# Substitutions in a nanobody modelled against a 4Fe-4S ferredoxin

## The starting design

The starting design is a 121-residue nanobody (VHH) that sits against loops and helices of its target, a 4Fe-4S ferredoxin. All structures and binding changes described here are computational predictions, not experimental observations.

Target sequence: MSEENEEEDLTRRRLLKLAERQKIKLPRGKVIIIKDRCKGCGFCIEFCPQGVLVQSEEFNALGYHPPKLVEEPPFKVCINCSFCTSICPEFAIFSIPLEEEEEKEYG

Starting nanobody sequence: QVQLVETGGGLVQPGGSLRLSCTASGFTSSYSTENWVRQAPGKGLEWLSSIIVYIGMILYADSVKGRFTISRDNAKNTLYLQMNSLQPDDTAVYFCAKLDRLSPYYAEIYWGQGTQVTVSS

Co-folded model of the target and the binder:
Amino acid sequence: MSEENEEEDLTRRRLLKLAERQKIKLPRGKVIIIKDRCKGCGFCIEFCPQGVLVQSEEFNALGYHPPKLVEEPPFKVCINCSFCTSICPEFAIFSIPLEEEEEKEYG
Amino acid sequence: QVQLVETGGGLVQPGGSLRLSCTASGFTSSYSTENWVRQAPGKGLEWLSSIIVYIGMILYADSVKGRFTISRDNAKNTLYLQMNSLQPDDTAVYFCAKLDRLSPYYAEIYWGQGTQVTVSS
């Protein structure tokens, strides 16, 4: 009985490890942060659908901590959804496509 | 705990079509990205398509663009993959995967157990 739960758990872990080793090719984006516009509201961090924005340790000229991008491939990566742009009241963050190994939507 | 179940796989002739379904049970949030991924025999995982549920943004791999269509029925909490013009190299186990944002600093990835698609004469 507990062996069945262990098999399912191991199967899920194996799939995640395989996805990490294969560097599964999600479409990738990055963010441009205009740090001195940021007033530290944290909305972009709280509502990023991929969970890839965190508070940085630096201070901008206004005394706030702007966000920074922190990724954990293969799935916890920026995918250029631009939601951070739409939710930022100070217009301090923008997403753009990543040119490298990512899948291109501009086809 | 979220559970994902894929259905709709089977045997089809080249040029044929199949529709895969992935139904989620348990808690799920609108702050999620849902994905289709496949594994061909003897190969690694290949990402195929994603939908960002609360924005409705859809992404496709170049290998399936124009042939496969991802969609979602929100009332049934079901993700679909319509596969047209199937060829033998589309033979694979197809998985759905859901990246579910549980908090600002924590997301969980859930996998289904897969459904087999075989394209042969």
């Amino acid at each position: 009985m507990s062996e069945e739960n262990e098999e399912e758990d191991l199967t899920r872990r194996r799939l995640l490890k395989l996805a990490e080793r294969q560097k599964i090719k999600l479409p990738r984006g990055k963010v441009i942060i205009i740090k001195d516009r940021c007033k530290g509201c944290g909305f972009c961090i709280e509502f990023c659908p991929q969970g890839v924005l965190v508070q940085s340790e630096e201070f901008n000229a206004l005394g706030y901590h702007p966000p920074k991008l922190v990724e954990e491939p293969p799935f916890k990566v920026c995918i250029n959804c631009s939601f951070c742009t739409s939710i930022c009241p100070e217009f301090a963050i923008f997403s753009i496509p990543l040119e490298e190994e990512e899948e291109k939507e501009y086809g | 705990q979220v559970q994902l179940v894929e259905t709709g796989g089977g045997l089809v002739q080249p040029g044929g079509s199949l529709r895969l379904s992935c139904t989620a049970s348990g808690f799920t949030s609108s702050y999620s990205t849902e994905n289709w991924v496949r594994q061909a025999p003897g190969k690694g995982l290949e990402w195929l398509s994603s939908i960002i549920v609360y924005i409705g943004m859809i992404l496709y791999a170049d290998s399936v663009k124009g042939r496969f269509t991802i969609s979602r029925d929100n009332a049934k909490n079901t993700l679909y993959l319509q596969m047209n013009s199937l060829q033998p190299d589309d033979t694979a186990v197809y998985f759905c995967a859901k990246l579910d944002r549980l908090s600002p600093y924590y997301a969980e990835i859930y996998w289904g157990q897969g459904t087999q698609v075989t394209v042969s004469s």

Numbering is sequential along each chain and follows no antibody scheme. In CDR1, Thr33 hydrogen-bonds to target Gln50, while CDR2 covers a nonpolar target patch of Pro49, Ile79, Cys81 and Phe83. CDR3 reaches the target backbone at Glu46 and Cys48, and binder residues Asn35, Ile109 and Trp111 gather around target Phe75. The framework also rests on the target segment from Leu15 to Pro27.

Each mutant is compared with the parent sequence, meaning the best design up to that point.

## Tyrosine in place of Arg101

Tyrosine at this CDR3 position sharply reduces predicted binding. The arginine hydrogen-bonds to the backbone of target Glu46 and Cys48 and lies against Pro49 and Gly51, whereas the mutant has no reliable placement. A rigid ring probably cannot reproduce those bonds.

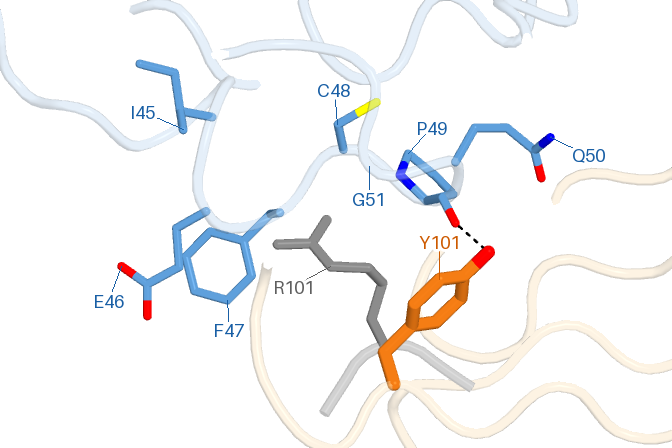
Tyrosine (orange) in place of Arg101 (gray), with target residues Ile45 to Gly51 (blue). Dashes in these pictures mark polar contacts in a single prediction; the description keeps to bonds found in a majority of the models.

## Glutamate in place of Thr33 and methionine in place of Tyr54

With Glu33 and Met54, the nanobody is far less likely to bind, by the model. In the parent sequence, Thr33 bonds to target Gln50, and Tyr54 of CDR2 bonds to the target Phe47 backbone while touching Pro49 and Phe83. No dependable complex emerges, and the two effects cannot be separated.

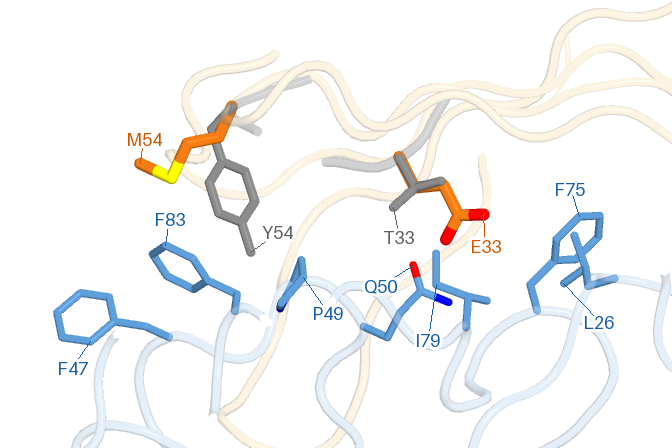
Glutamate in place of Thr33 and methionine in place of Tyr54, overlaid on the parent pose near target Phe47, Gln50 and Phe83.

## Threonine in place of Ile109

The Thr109 mutant outperforms in silico and becomes the parent sequence. This CDR3 position keeps its contact with target Phe75 but releases Leu16. Binder Ala97 and Leu99 now also meet Phe75, while binder Trp111 leaves target Leu15. The smaller, more polar side chain may let CDR3 settle around the aromatic ring.

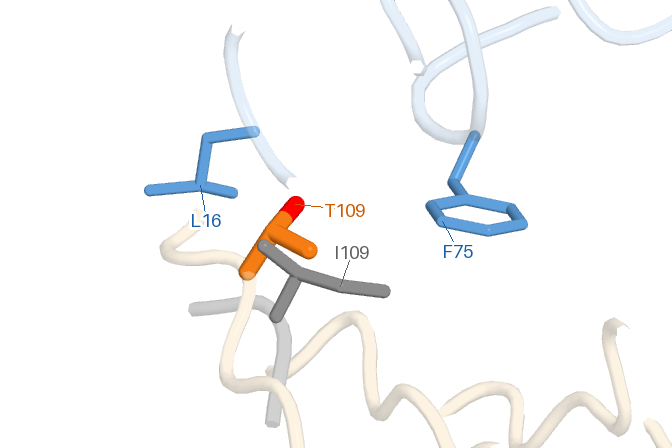
Threonine in place of Ile109, with target Leu16 and Phe75.

## Isoleucine in place of Leu99

The modelled interface deteriorates greatly with isoleucine at this CDR3 position. Leucine touches target Phe75 and Lys76, but its isomer retains only Phe75, and a new bond from the binder's Ala107 backbone to Lys76 does not compensate. Branching nearer the backbone seems to fit poorly here.

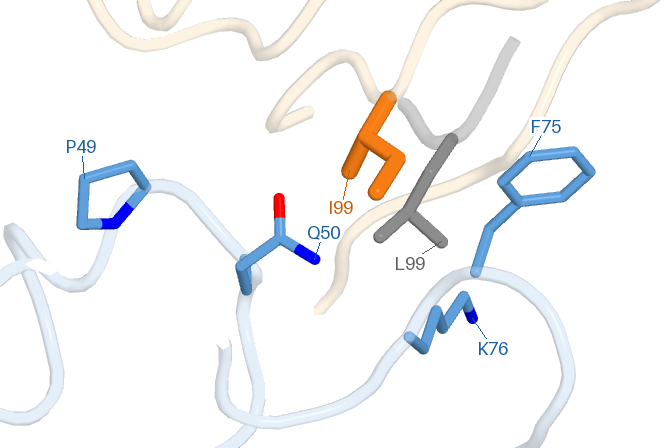
Isoleucine in place of Leu99, near target Gln50, Phe75 and Lys76.

## Glutamine in place of Arg101

Glutamine at position 101 makes a much poorer predicted binder, with no well-defined pose. Although it can donate hydrogen bonds, it is shorter than arginine and uncharged, so it may fail to hold the backbone of target Glu46 and Cys48.

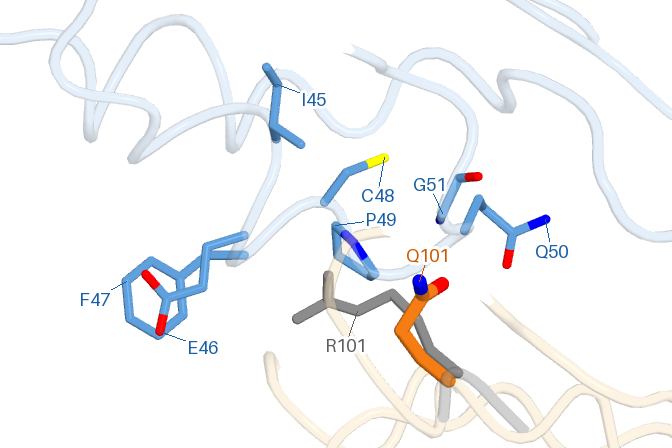
Glutamine in place of Arg101, beside target Ile45 to Gly51.

## Serine in place of Ala107

Predicted binding is improved by serine at this CDR3 position, and the substitution is carried forward. Alanine only grazes target Lys76, whereas serine rests against it. The added hydroxyl plausibly offers more reach and a polar neighbour for the lysine.

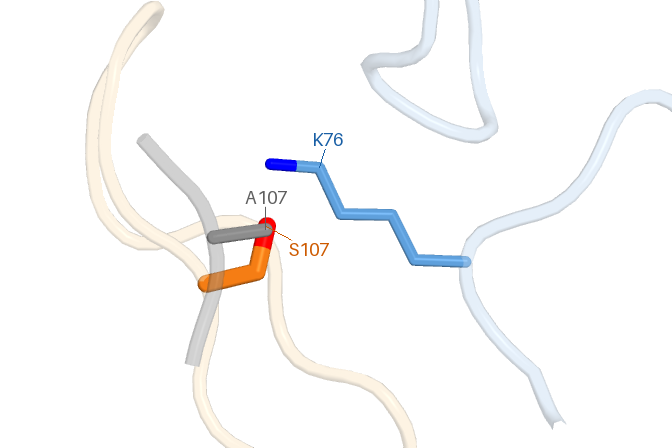
Serine in place of Ala107, with target Lys76.

## Proline in place of Ile55

The Pro55 mutant underperforms badly in silico. Ile55, in CDR2, spans target Pro49, Cys81 and Phe83. Proline reaches only Phe83, and the adjacent binder Tyr54 also loses Pro49, suggesting that the constrained ring both covers less surface and disturbs the loop.

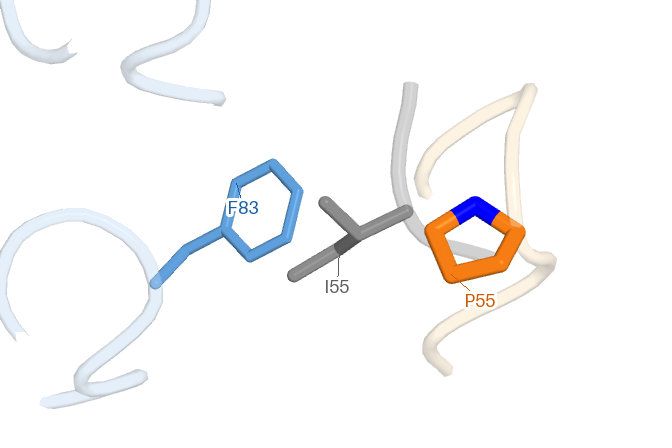
Proline in place of Ile55 near target Phe83, with the parent overlaid on the mutant pose.

## Arginine in place of Ile55

Arginine at the same position greatly reduces predicted binding. It hydrogen-bonds to the target Cys81 backbone and touches Ser82 and Phe83, but the nanobody shifts. Despite some new contacts elsewhere, binder Ile52 loses target Ile79 and binder Tyr54 loses target Pro49. A long, charged side chain appears ill suited to this nonpolar patch.

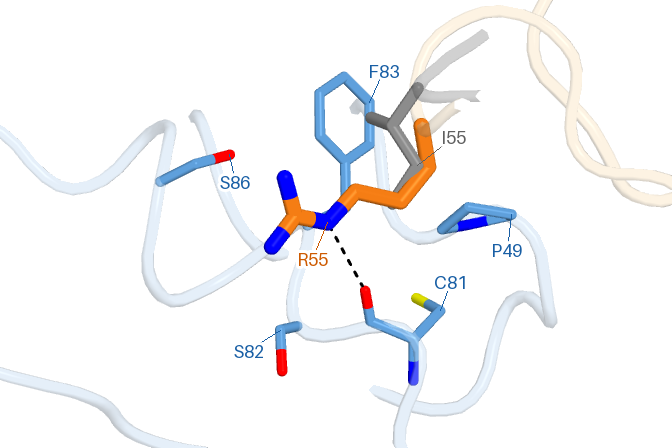
Arginine in place of Ile55, near target Pro49, Cys81, Ser82 and Phe83.

## Isoleucine in place of Leu99, with Ser107 present

In this background, Ile99 again makes the nanobody far less likely to bind, by the model. Leucine still lies against target Phe75 and Lys76 in the parent sequence, but this mutant cannot be placed with confidence. Matching size and hydrophobicity is apparently not enough.

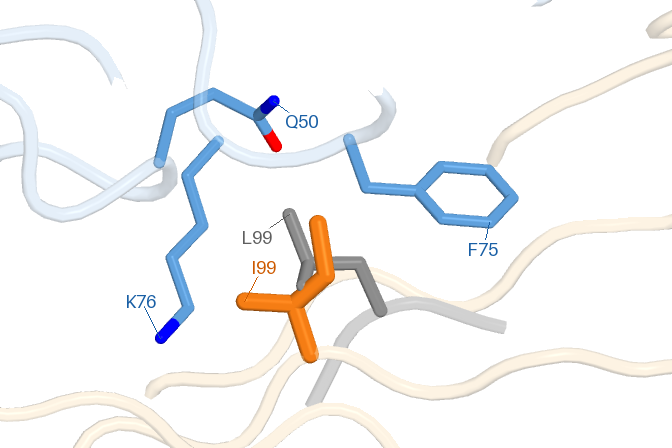
Isoleucine in place of Leu99, with target Gln50, Phe75 and Lys76.

## Isoleucine in place of Arg101 and tyrosine in place of Ser107

With Ile101 and Tyr107 together, the modelled interface improves, and both enter the parent sequence. Position 101 gives up hydrogen bonds to the backbone of target Ile45, Glu46 and Cys48, and now lies against Gln50 and Gly51. Tyr107 keeps the contact with target Lys76 and extends to Glu72, forming a hydrogen bond.

Elsewhere, the binder's Pro104 backbone bonds to Lys76, its Met57 and Tyr105 gain target Ile79 and Val54 respectively, and its Ile52 loses target Pro49. The gains may outweigh the lost arginine bonds, but neither substitution can be credited alone.

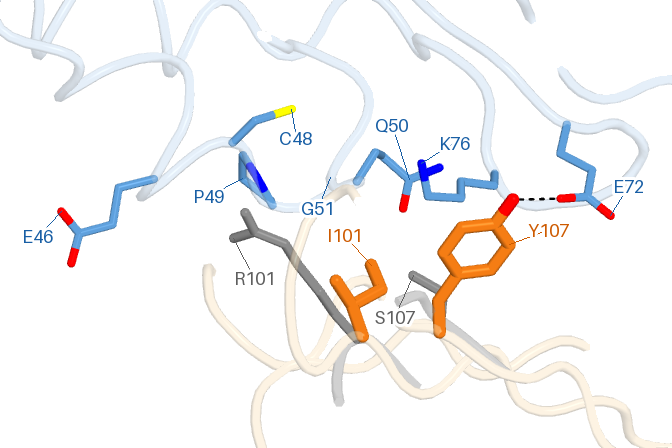
Isoleucine in place of Arg101 and tyrosine in place of Ser107, near target Gln50, Gly51, Glu72 and Lys76.

## Arginine in place of Tyr107

Arginine at position 107 yields a far poorer predicted binder with no settled pose. It could in principle pair with target Glu72, but it removes the ring lying against Glu72 and Lys76 and may be repelled by the lysine.

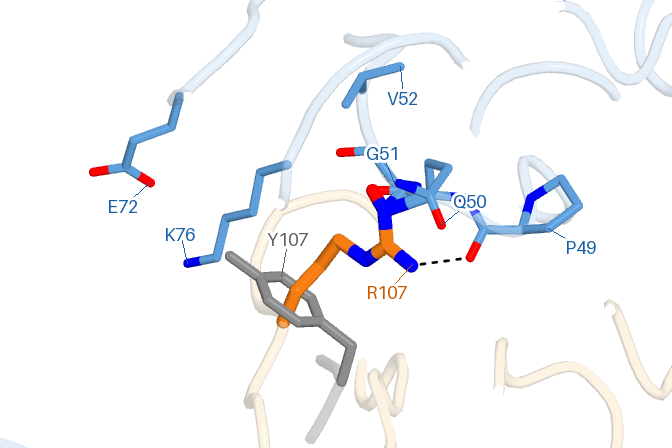
Arginine in place of Tyr107, with target Pro49 to Val52, Glu72 and Lys76.

## Isoleucine in place of Thr33

Predicted binding falls steeply with Ile33, and the placement becomes uncertain. Isoleucine branches like threonine but is larger and lacks the hydroxyl, suggesting that the hydrogen bond to target Gln50, a compact size, or both matter.

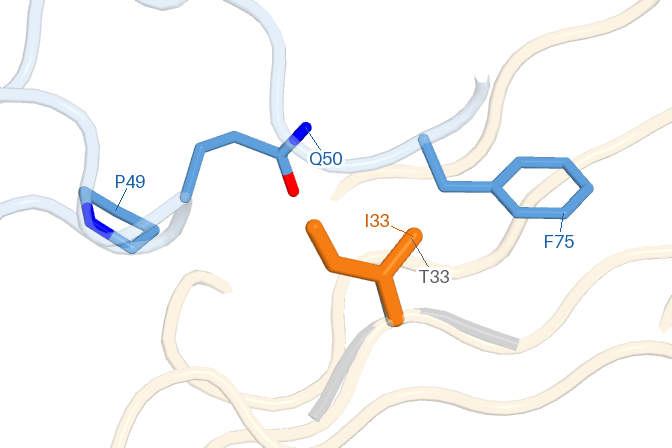
Isoleucine in place of Thr33, overlaid on the parent pose near target Pro49, Gln50 and Phe75.

## Asparagine in place of Ile101

The Asn101 mutant strongly underperforms in silico and forms no convincing complex. A small polar amide probably cannot replace the nonpolar surface that isoleucine sets against target Gln50 and Gly51, nor reach as far as the original arginine.

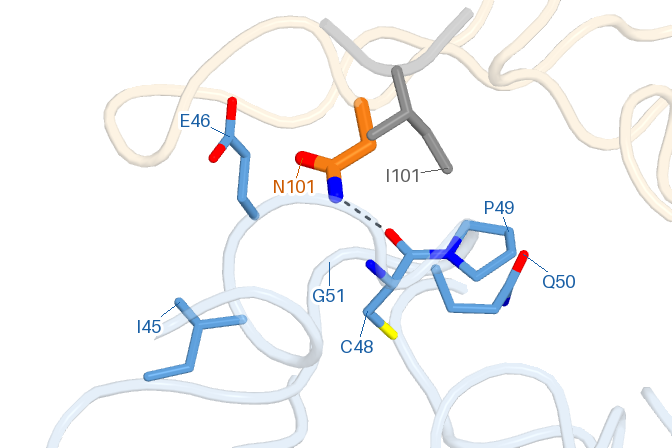
Asparagine in place of Ile101, near target Glu46, Cys48, Gln50 and Gly51.

## Glycine in place of Tyr54

The modelled interface deteriorates markedly with Gly54. The tyrosine covers target Pro49 and Phe83, whereas glycine makes no consistent contact. Binder Met57 also loses target Ile79, though binder Tyr31 gains target Phe47. Lost ring packing and a looser CDR2 are both plausible causes.

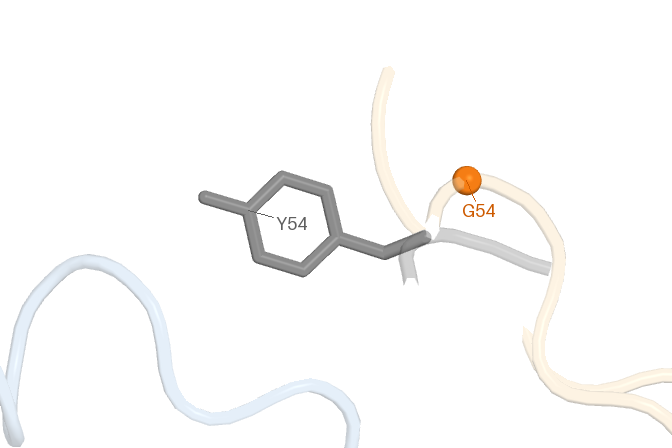
Glycine in place of Tyr54, with the parent overlaid on the mutant pose.

## Glutamate in place of Ile55

By the model, the Glu55 mutant is much less likely to bind, and its pose is unresolved. Putting a carboxylate where isoleucine meets target Pro49, Cys81 and Phe83 would probably strip water from the charge without supplying a partner.

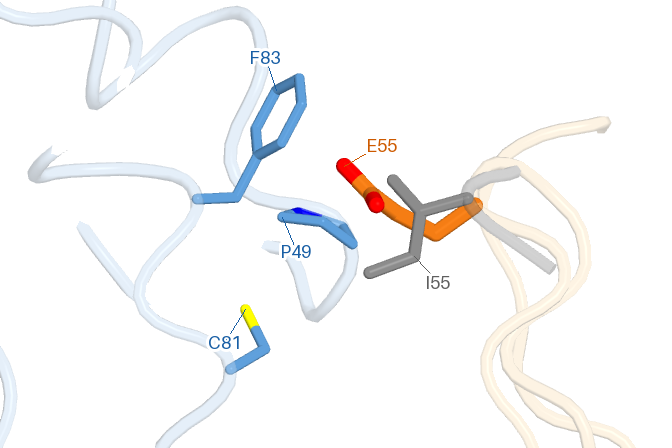
Glutamate in place of Ile55, overlaid on the parent pose near target Pro49, Cys81 and Phe83.

## Valine in place of Thr109

Valine at position 109 reduces predicted binding. Like the original isoleucine, it touches target Leu16 as well as Phe75. In the framework, Gln39 loses a hydrogen bond to target Glu20, and Leu45 moves from target Glu20 and Arg21 to Leu18 and Ala19. Because valine and threonine are similar in shape, the hydroxyl seems to underlie threonine's advantage.

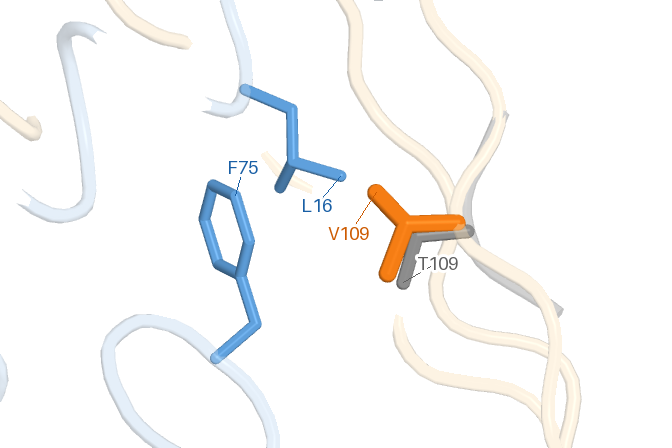
Valine in place of Thr109 near target Leu16 and Phe75, with the parent overlaid on the mutant pose.

## Tryptophan in place of Thr109

The Trp109 mutant is a much poorer predicted binder and lacks a reliable pose. The indole is probably too bulky for the space threonine occupies beside target Phe75, which other binder side chains already surround.

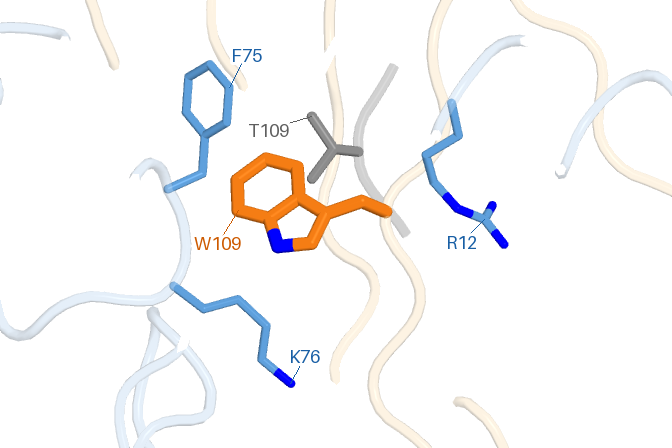
Tryptophan in place of Thr109, with target Arg12, Phe75 and Lys76.

## Serine in place of Asn35 and tryptophan in place of Tyr107

Combining Ser35 with Trp107 severely reduces predicted binding and leaves the placement in doubt. Serine shortens a CDR1 side chain that touches target Phe75, while tryptophan replaces the tyrosine bonded to target Glu72. Either change, or both, could be responsible.

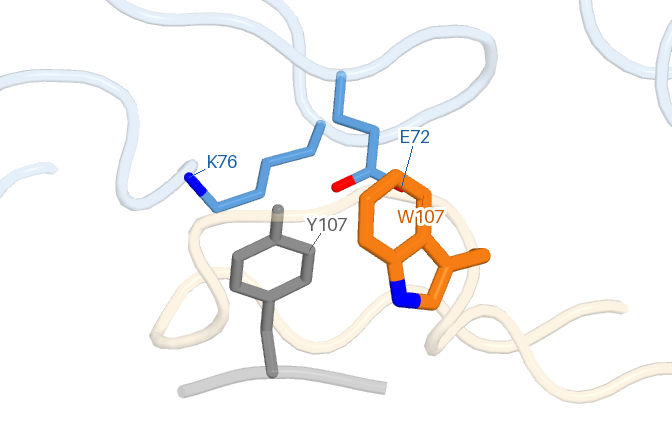
Tryptophan in place of Tyr107, overlaid on the parent pose near target Glu72 and Lys76.

## Methionine in place of Tyr31 and serine in place of Pro104

With Met31 and Ser104, predicted binding is essentially unchanged, and the parent sequence is retained. Tyr31 of CDR1 bonds to the target Cys48 backbone and touches Pro49, whereas methionine lies on target Phe47. In CDR3, Ser104 loses proline's backbone bond to target Lys76 and only brushes Ile45, Glu46 and Val54. The contacts do not explain why these losses cost so little.

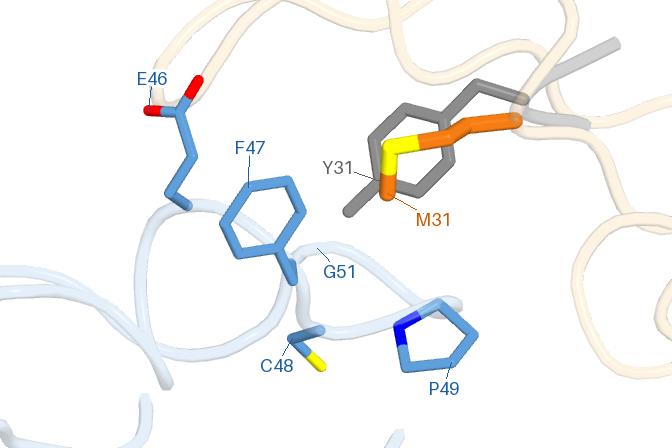
Methionine in place of Tyr31, near target Phe47, Cys48 and Pro49.

## The final design and what the predictions favor

The best design carries isoleucine in place of Arg101, tyrosine in place of Ala107 and threonine in place of Ile109. It far outperforms the starting design in silico, with a confidently modelled interface.

Final nanobody sequence: QVQLVETGGGLVQPGGSLRLSCTASGFTSSYSTENWVRQAPGKGLEWLSSIIVYIGMILYADSVKGRFTISRDNAKNTLYLQMNSLQPDDTAVYFCAKLDILSPYYYETYWGQGTQVTVSS

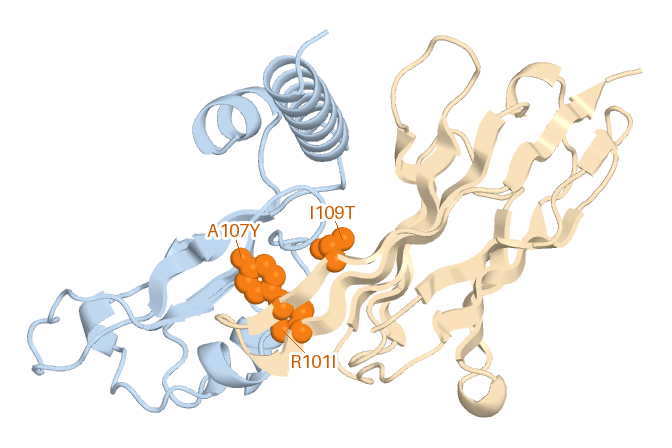
The final complex, with the target pale blue, the binder pale orange and side chains differing from the start as orange spheres.

The predictions favor a close fit around target Phe75 and Lys76, with leucine at binder position 99 and the small, polar threonine at 109. Tyrosine at 107, spanning target Glu72 and Lys76, is favored together with isoleucine at 101 against target Gln50 and Gly51. Binder Thr33 supplies a compact hydrogen-bonding partner for Gln50. Over target Pro49, Cys81 and Phe83, the preference is for an aromatic ring at binder position 54 and a branched nonpolar side chain at 55.

The predictions disfavor charge or proline at 55, glycine at 54, isoleucine at 33 or 99, amides or tyrosine at 101, arginine at 107, and nonpolar or bulky replacements at 109. Positions 31 and 104 appear more tolerant, although that evidence comes only from changing them together.